Designing a minibinder for a bacterial DUF4180 domain-containing protein

What does a binder meet at this site? Most distinctively, an aspartate: an exposed negative charge on a loop, with helix surface on one side and an aromatic pair, tyrosine and tryptophan, on the other. The target is a DUF4180 domain-containing protein from Bacteria, and DUF stands for "domain of unknown function". Nothing here was measured in a laboratory: the structures and the effects on binding are all computational predictions.

Target sequence: MTGSAQHIAGHSVYILDSDGPAIGSERDATDLISEAAGTDAQMIAIPTARLDPSFLDLSTRMAGLFVEKLQTYGWRLAFLGDISDHLNRSGALTDWVREVNKGRSPWFVADRSELSAKLEAEG
Starting binder, 68 residues: MRLRELLEEVKRRGSATPAERKRLKIRLANFRMFRDHPEFLERAREVLPDFKGVDVDERIAELEEILQ

How does the starting binder sit on this surface? The aspartate is the target's Asp40, and the aromatic pair is Tyr73 and Trp75. The binder's helix 2 supplies most of the modelled contacts. Its Arg23 forms a salt bridge with Asp40, its Asn30 hydrogen bonds to the backbone of the target's Ala37 and Thr39, and its Met33 rests on the target's Ile33 and Tyr73. Each round below is compared with the running best, which at first is this starting design.

1. Arg27, on the binder's helix 2, hydrogen bonds to the backbone of the target's Gly38 and lies against Thr39 and Asp40. Is predicted binding better after R27E, or not? Not; it is predicted to be much worse, and the running best stays as it was. The model finds no trustworthy placement for this variant, so there are no new contacts to read. A likely reason is charge: glutamate would bring a second negative group close to Asp40.

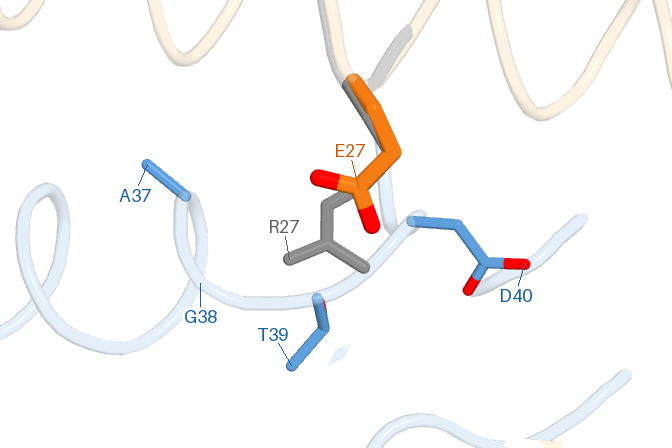
R27E laid onto the earlier design's pose, with the old side chain gray, the new one orange, and the target's Ala37, Gly38, Thr39 and Asp40 blue. Here and below, any dashes link polar atoms that lie close in one sampled model; the discussion ignores those that don't recur across predictions.

2. Phe40, on the binder's helix 3, covers the target's Thr30, Ile33 and Tyr73, while its backbone hydrogen bonds to Ser34. Would F40L be a step backward for predicted binding? No, more like standing still, so the substitution is not carried forward. Leu40 still meets Thr30 and Tyr73 and keeps the backbone hydrogen bond, but loses Ile33. Both side chains are non-polar, which may be most of what this spot asks for.

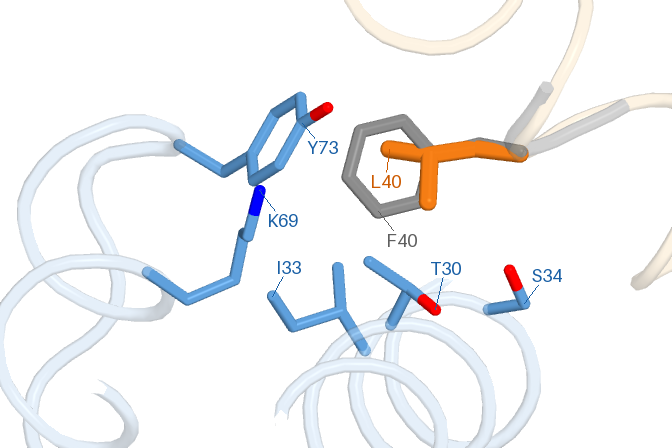
F40L, with the target's Thr30, Ile33, Ser34, Lys69 and Tyr73.

3. Ala29, on the binder's helix 2, has no lasting contact with the target. Suppose A29R were present: would this binder be predicted to become a poorer one? No, a better one, and A29R joins the running best. Arg29 now makes light contact with the target's Ala41, Gln42, Gly74 and Trp75. The longer side chain probably helps simply by reaching a surface that alanine cannot.

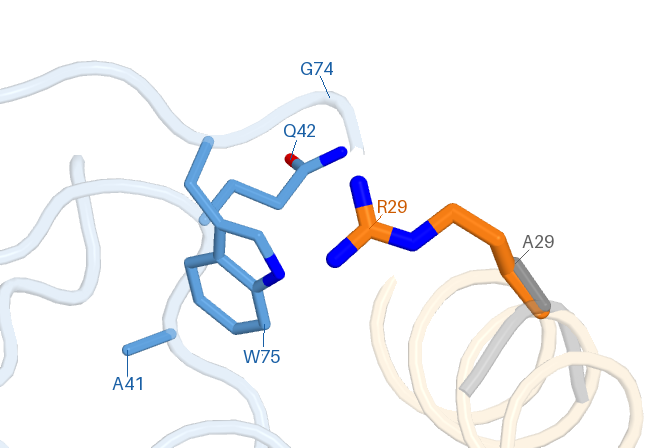
A29R, with the target's Ala41, Gln42, Gly74 and Trp75.

4. This round pairs R29H with F51H. Arg29 lightly touches Ala41, Gln42, Gly74 and Trp75 of the target; Phe51, in a binder loop, has no steady contact. Is predicted binding lost with the pair? Yes, it declines sharply, and neither substitution is kept. The model offers no reliable pose to inspect. Histidine is shorter than arginine and more polar than phenylalanine, so either change could be at fault, and the round cannot separate them.

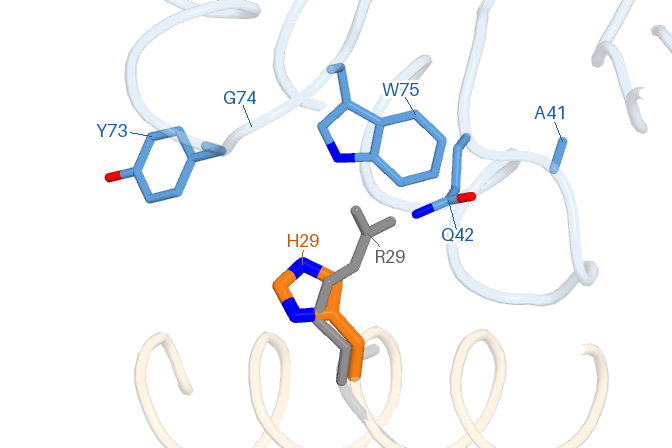
R29H laid onto the earlier design's pose, with the target's Ala41, Gln42, Tyr73, Gly74 and Trp75.

5. Here R23Q comes with R29A. Both residues are on the binder's helix 2: Arg23 holds a salt bridge with the target's Asp40, and Arg29 has its light contacts around Trp75. Would the double variant be a stronger or a weaker candidate for binding the target? Much weaker, by prediction, and the running best stands. Gln23 still hydrogen bonds to Asp40 and rests against it, but Ala29 touches nothing steadily. Losing a positive charge opposite Asp40 may matter, though R29A may share the blame.

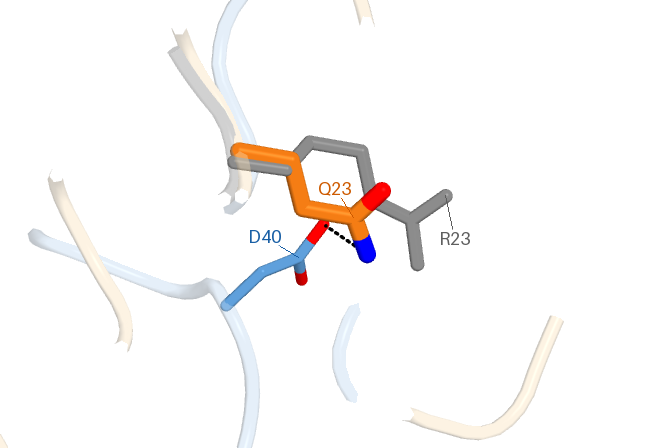
R23Q, with the target's Asp40.

6. Leu48, in a binder loop, rests on the target's Glu35. Does L48F leave predicted binding intact? No, it impairs it, and Leu48 remains. Phe48 keeps Glu35 and adds Gly38, so the contact list alone does not explain the result. The ring is bulkier than leucine, and perhaps this spot accommodates it poorly.

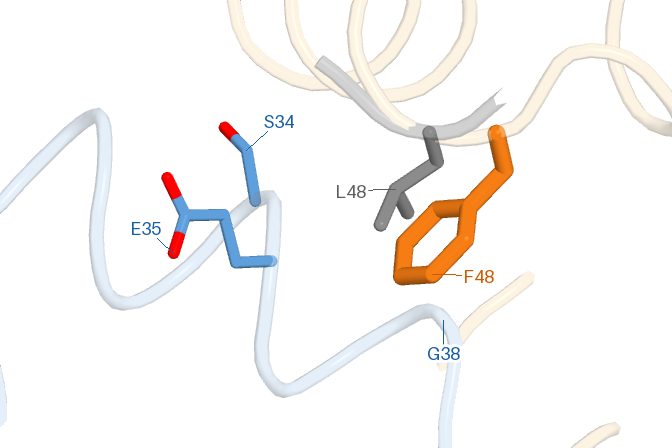
L48F, with the target's Ser34, Glu35 and Gly38.

7. R27K arrives together with F51L. Arg27 of the binder hydrogen bonds to the backbone of Gly38 and lies against Thr39 and Asp40, while Phe51 still has no steady contact. Is predicted binding better after the pair, or not? Not; it is much worse, and both are dropped. Lys27 hydrogen bonds to the backbone of Thr39 and forms a salt bridge with Asp40, and the binder's Leu48 trades Glu35 for Gly38. Those contacts look respectable, so they do not account for the decline, nor can it be assigned to either substitution.

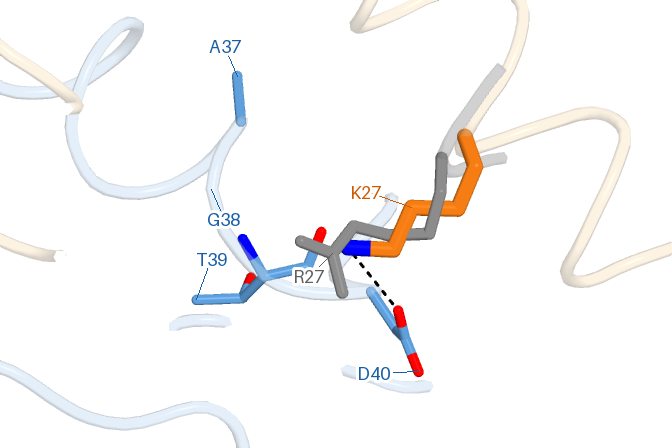
R27K, with the target's Ala37, Gly38, Thr39 and Asp40.

8. Phe34, on the binder's helix 2, sits against the target's Ala37. Would F34Y be a step backward for predicted binding? No, about level, so the running best does not change. Tyr34 keeps Ala37 and adds hydrogen bonds to the backbone of Ser34 and Gly38, while the binder's Leu48 loses Glu35. The polar gain and the loss nearby may roughly cancel.

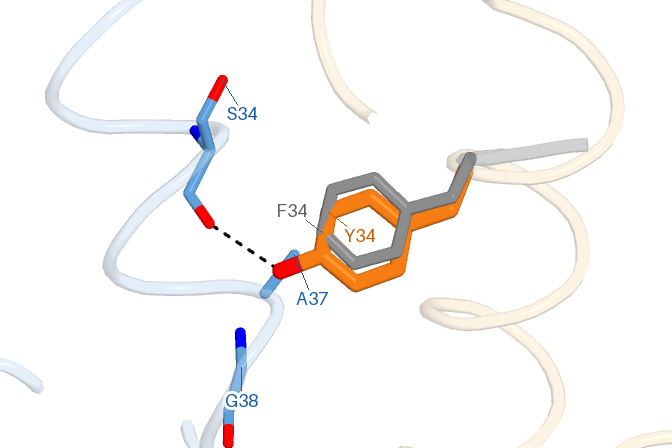
F34Y, with the target's Ser34, Ala37 and Gly38.

9. Two substitutions again: R27F, where Arg27 hydrogen bonds to the backbone of Gly38 and touches Thr39 and Asp40, and V47L, where Val47 on the binder's helix 3 meets the target's Glu35. Suppose both were present: would this binder be predicted to become a poorer one? No, a better one, and both join the running best. Phe27 keeps Thr39 and Asp40 without the hydrogen bond; Leu47 keeps Glu35 and adds Asp31; the binder's Arg43 lets go of Asp31 and Ser34. Larger non-polar surface at the two positions may be the benefit, but how it divides between them is unknown.

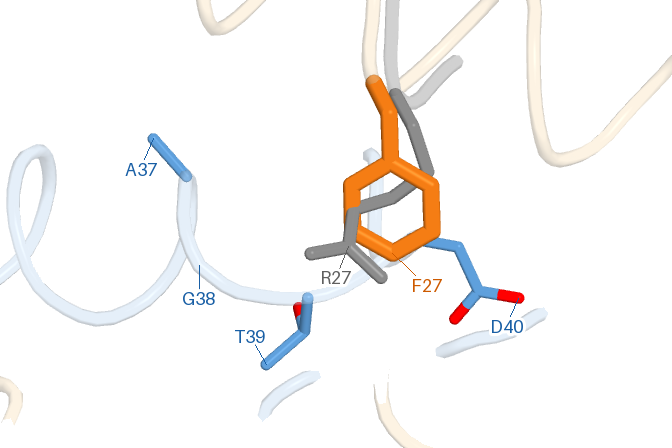
R27F, with the target's Ala37, Gly38, Thr39 and Asp40.

10. I26H and F27R fall on neighboring residues of the binder's helix 2. Ile26 lies against Asp40 and Gln42 of the target, Phe27 against Thr39 and Asp40. Is predicted binding lost with the pair? Yes, it declines, and Ile26 and Phe27 stay. His26 keeps only Gln42. Arg27 regains its hydrogen bond to the backbone of Gly38 and adds a salt bridge with Asp40, yet this does not rescue the pair. Replacing two non-polar side chains with polar ones may cost more than it returns.

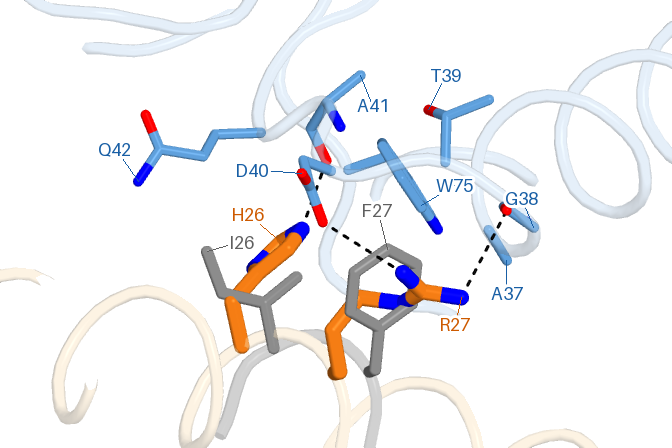
F27R and I26H, with the target's Ala37, Gly38, Thr39, Asp40, Ala41, Gln42 and Trp75.

11. A19D on helix 2 and L41I on helix 3 both change binder residues that have no steady contact with the target. Would this variant be a stronger or a weaker candidate for binding? Stronger, it is predicted, and both substitutions are carried forward. The new side chains still touch nothing on the target, but elsewhere the binder's Ala44 now meets Ser34 and its Phe51 meets Gly38. Any benefit is probably indirect, and the contacts do not show which substitution brings it.

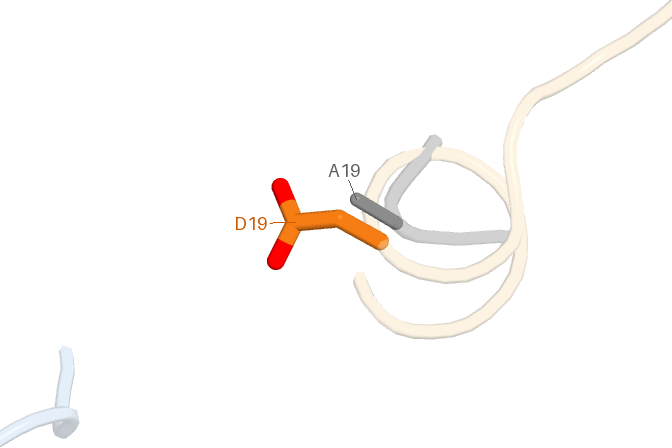
A19D, with no target residue close enough to be drawn.

12. Phe51, in its binder loop, now rests on the target's Gly38. Does F51W leave predicted binding intact? No, it impairs it, and Phe51 is retained. Trp51 still meets Gly38, but the binder's Leu48 loses Glu35. Tryptophan is larger than phenylalanine, and its extra bulk may disturb this loop.

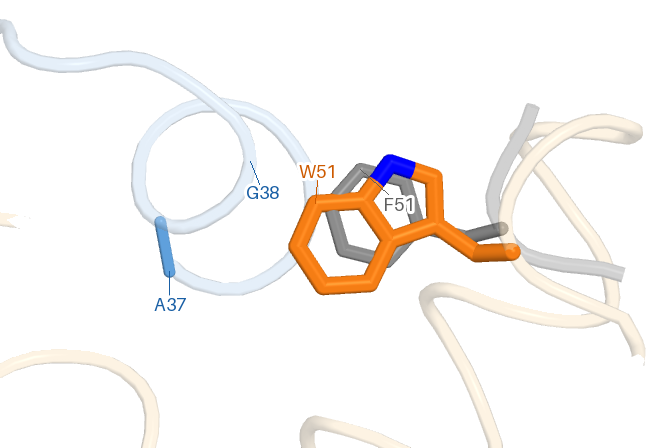
F51W, with the target's Ala37 and Gly38.

13. F51W returns, now with R2E. Phe51 touches Gly38; Arg2, in a loop of the binder, has no steady contact with the target. Is predicted binding better after the pair, or not? Not; it is much worse, and the running best holds. Trp51 keeps Gly38 and Arg43 gains Ser34, but the binder's Met33 loses Trp75. F51W alone gave a smaller predicted drop, which suggests that R2E, a reversal of charge, adds a cost of its own.

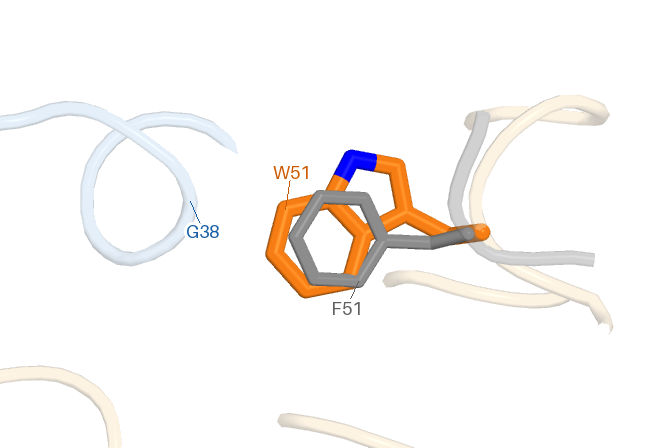
F51W in the variant that also carries R2E, with the target's Gly38.

14. R2E is paired next with D57E, on the binder's helix 4. Neither Arg2 nor Asp57 has a steady contact with the target. Would the pair be a step backward for predicted binding? Yes, a large one, and neither is adopted. No dependable pose emerges, so contacts cannot explain it. D57E preserves charge while R2E reverses it, which makes R2E the likelier culprit, though not a proven one.

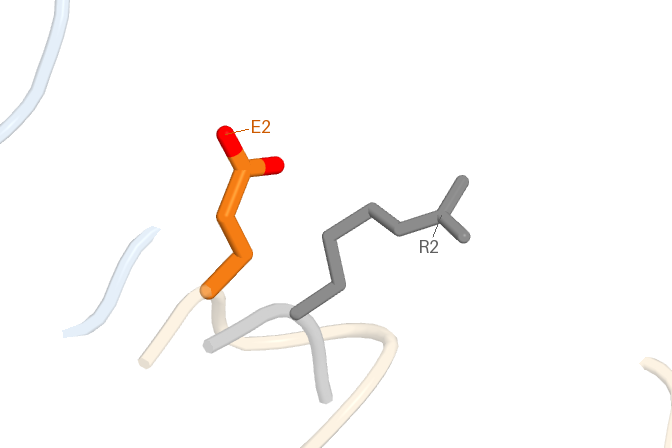
R2E, with no target residue close enough to be drawn.

15. R2E appears once more, this time with K52R in a binder loop; Arg2 and Lys52 both lack steady target contacts. Suppose the two were present: would this binder be predicted to become a poorer one? Yes, much poorer, and the running best is untouched. The new residues touch nothing steadily, while Arg29 gains Gln42 and Arg43 gains Ser34, so the contacts do not explain the fall. K52R keeps its positive charge, so suspicion again leans toward R2E.

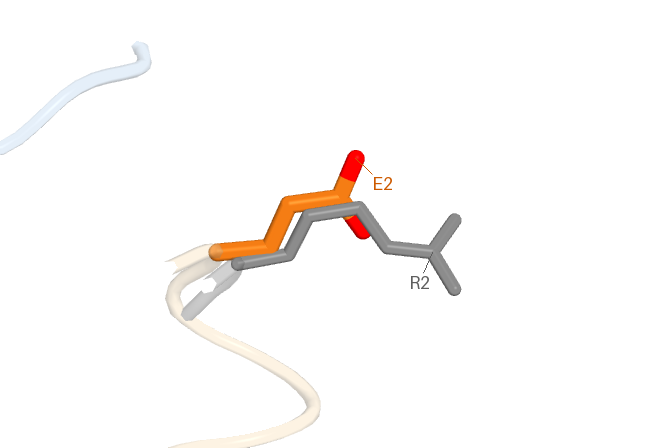
R2E in the variant that also carries K52R, with no target residue close enough to be drawn.

16. Phe31, on the binder's helix 2, has no steady contact with the target. Is predicted binding lost with F31M? Yes, it declines sharply, and Phe31 stays. Met31 grazes Ala37, and Arg29, Phe34 and Arg43 pick up Gln42, Ser34 and Asp31 respectively. Against that, the binder's Met33 loses both Tyr73 and Trp75, perhaps because methionine does not replace the aromatic ring's support for the helix.

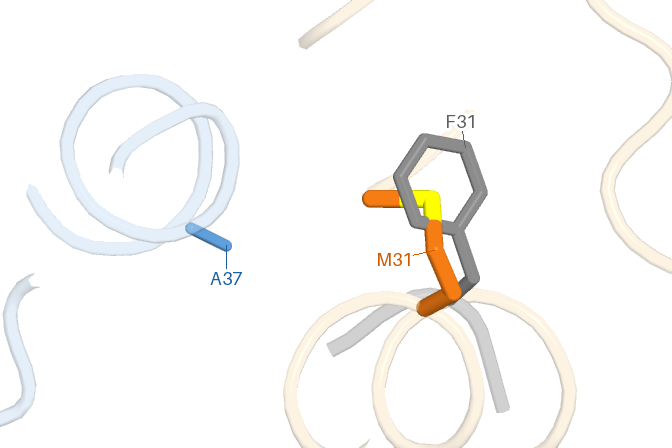
F31M, with the target's Ala37.

17. The pair here is R29L and F40D. Arg29 now hydrogen bonds to the backbone of the target's Gly74; Phe40 covers Thr30, Ile33 and Tyr73, with its backbone hydrogen bonded to Ser34. Would this variant be a stronger or a weaker candidate for binding? Much weaker, by prediction, and both are rejected. No credible pose is left to examine. Aspartate puts a charge where Phe40 meets Ile33 and Tyr73, and leucine cannot make Arg29's hydrogen bond; the round does not weigh one against the other.

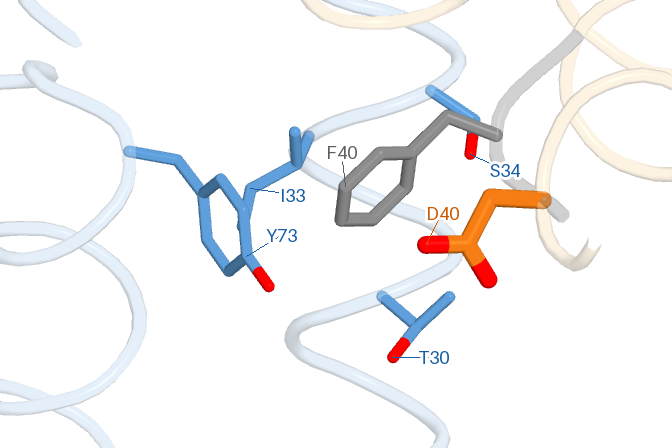
F40D laid onto the earlier design's pose, with the target's Thr30, Ile33, Ser34 and Tyr73.

Which design is the overall best? It is the one from round 11, carrying A19D, R27F, A29R, L41I and V47L, and it is predicted to bind far better than the start.

Final binder: MRLRELLEEVKRRGSATPDERKRLKIFLRNFRMFRDHPEFIERARELLPDFKGVDVDERIAELEEILQ

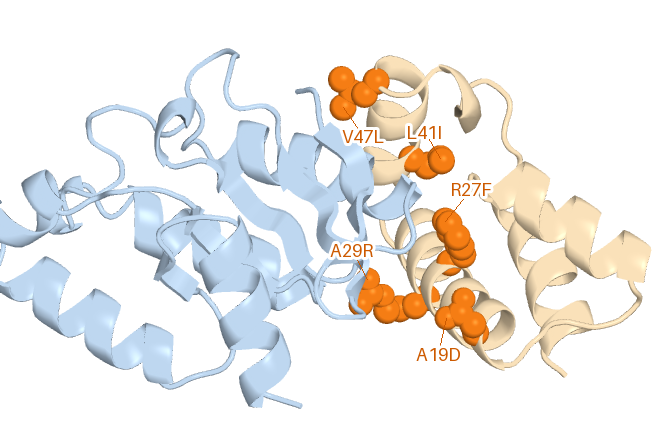
The whole final complex, target pale blue and binder pale orange, with the side chains that differ from the start as orange spheres.

What does this target want from a binder, as far as the predictions go? Around Asp40, they favor a positive charge at binder position 23 beside non-polar side chains at 26 and 27. Glutamate at 27 is the clearest thing to avoid; lysine there, and a return to arginine, also fared badly, but only in company. Toward Gly74 and Trp75, they favor a long arginine at 29: its gain was seen alone, while histidine, alanine and leucine failed only within pairs.

And over the helix surface and Tyr73? Position 40 should stay non-polar, with phenylalanine and leucine about equal and aspartate a poor prospect, though tested only in a pair. Position 34 takes phenylalanine or tyrosine equally well. Leucine is favored over phenylalanine at 48, and phenylalanine over tryptophan at 51. Leucine at 47 looks useful, but it arrived with R27F. Asn30, Met33 and His37 make contacts that no round tested directly.

Do residues away from the target matter? The predictions say so. Phe31 is best left alone, and R2E is best avoided, since every pair containing it fell far. The gain from A19D and L41I remains unexplained and undivided.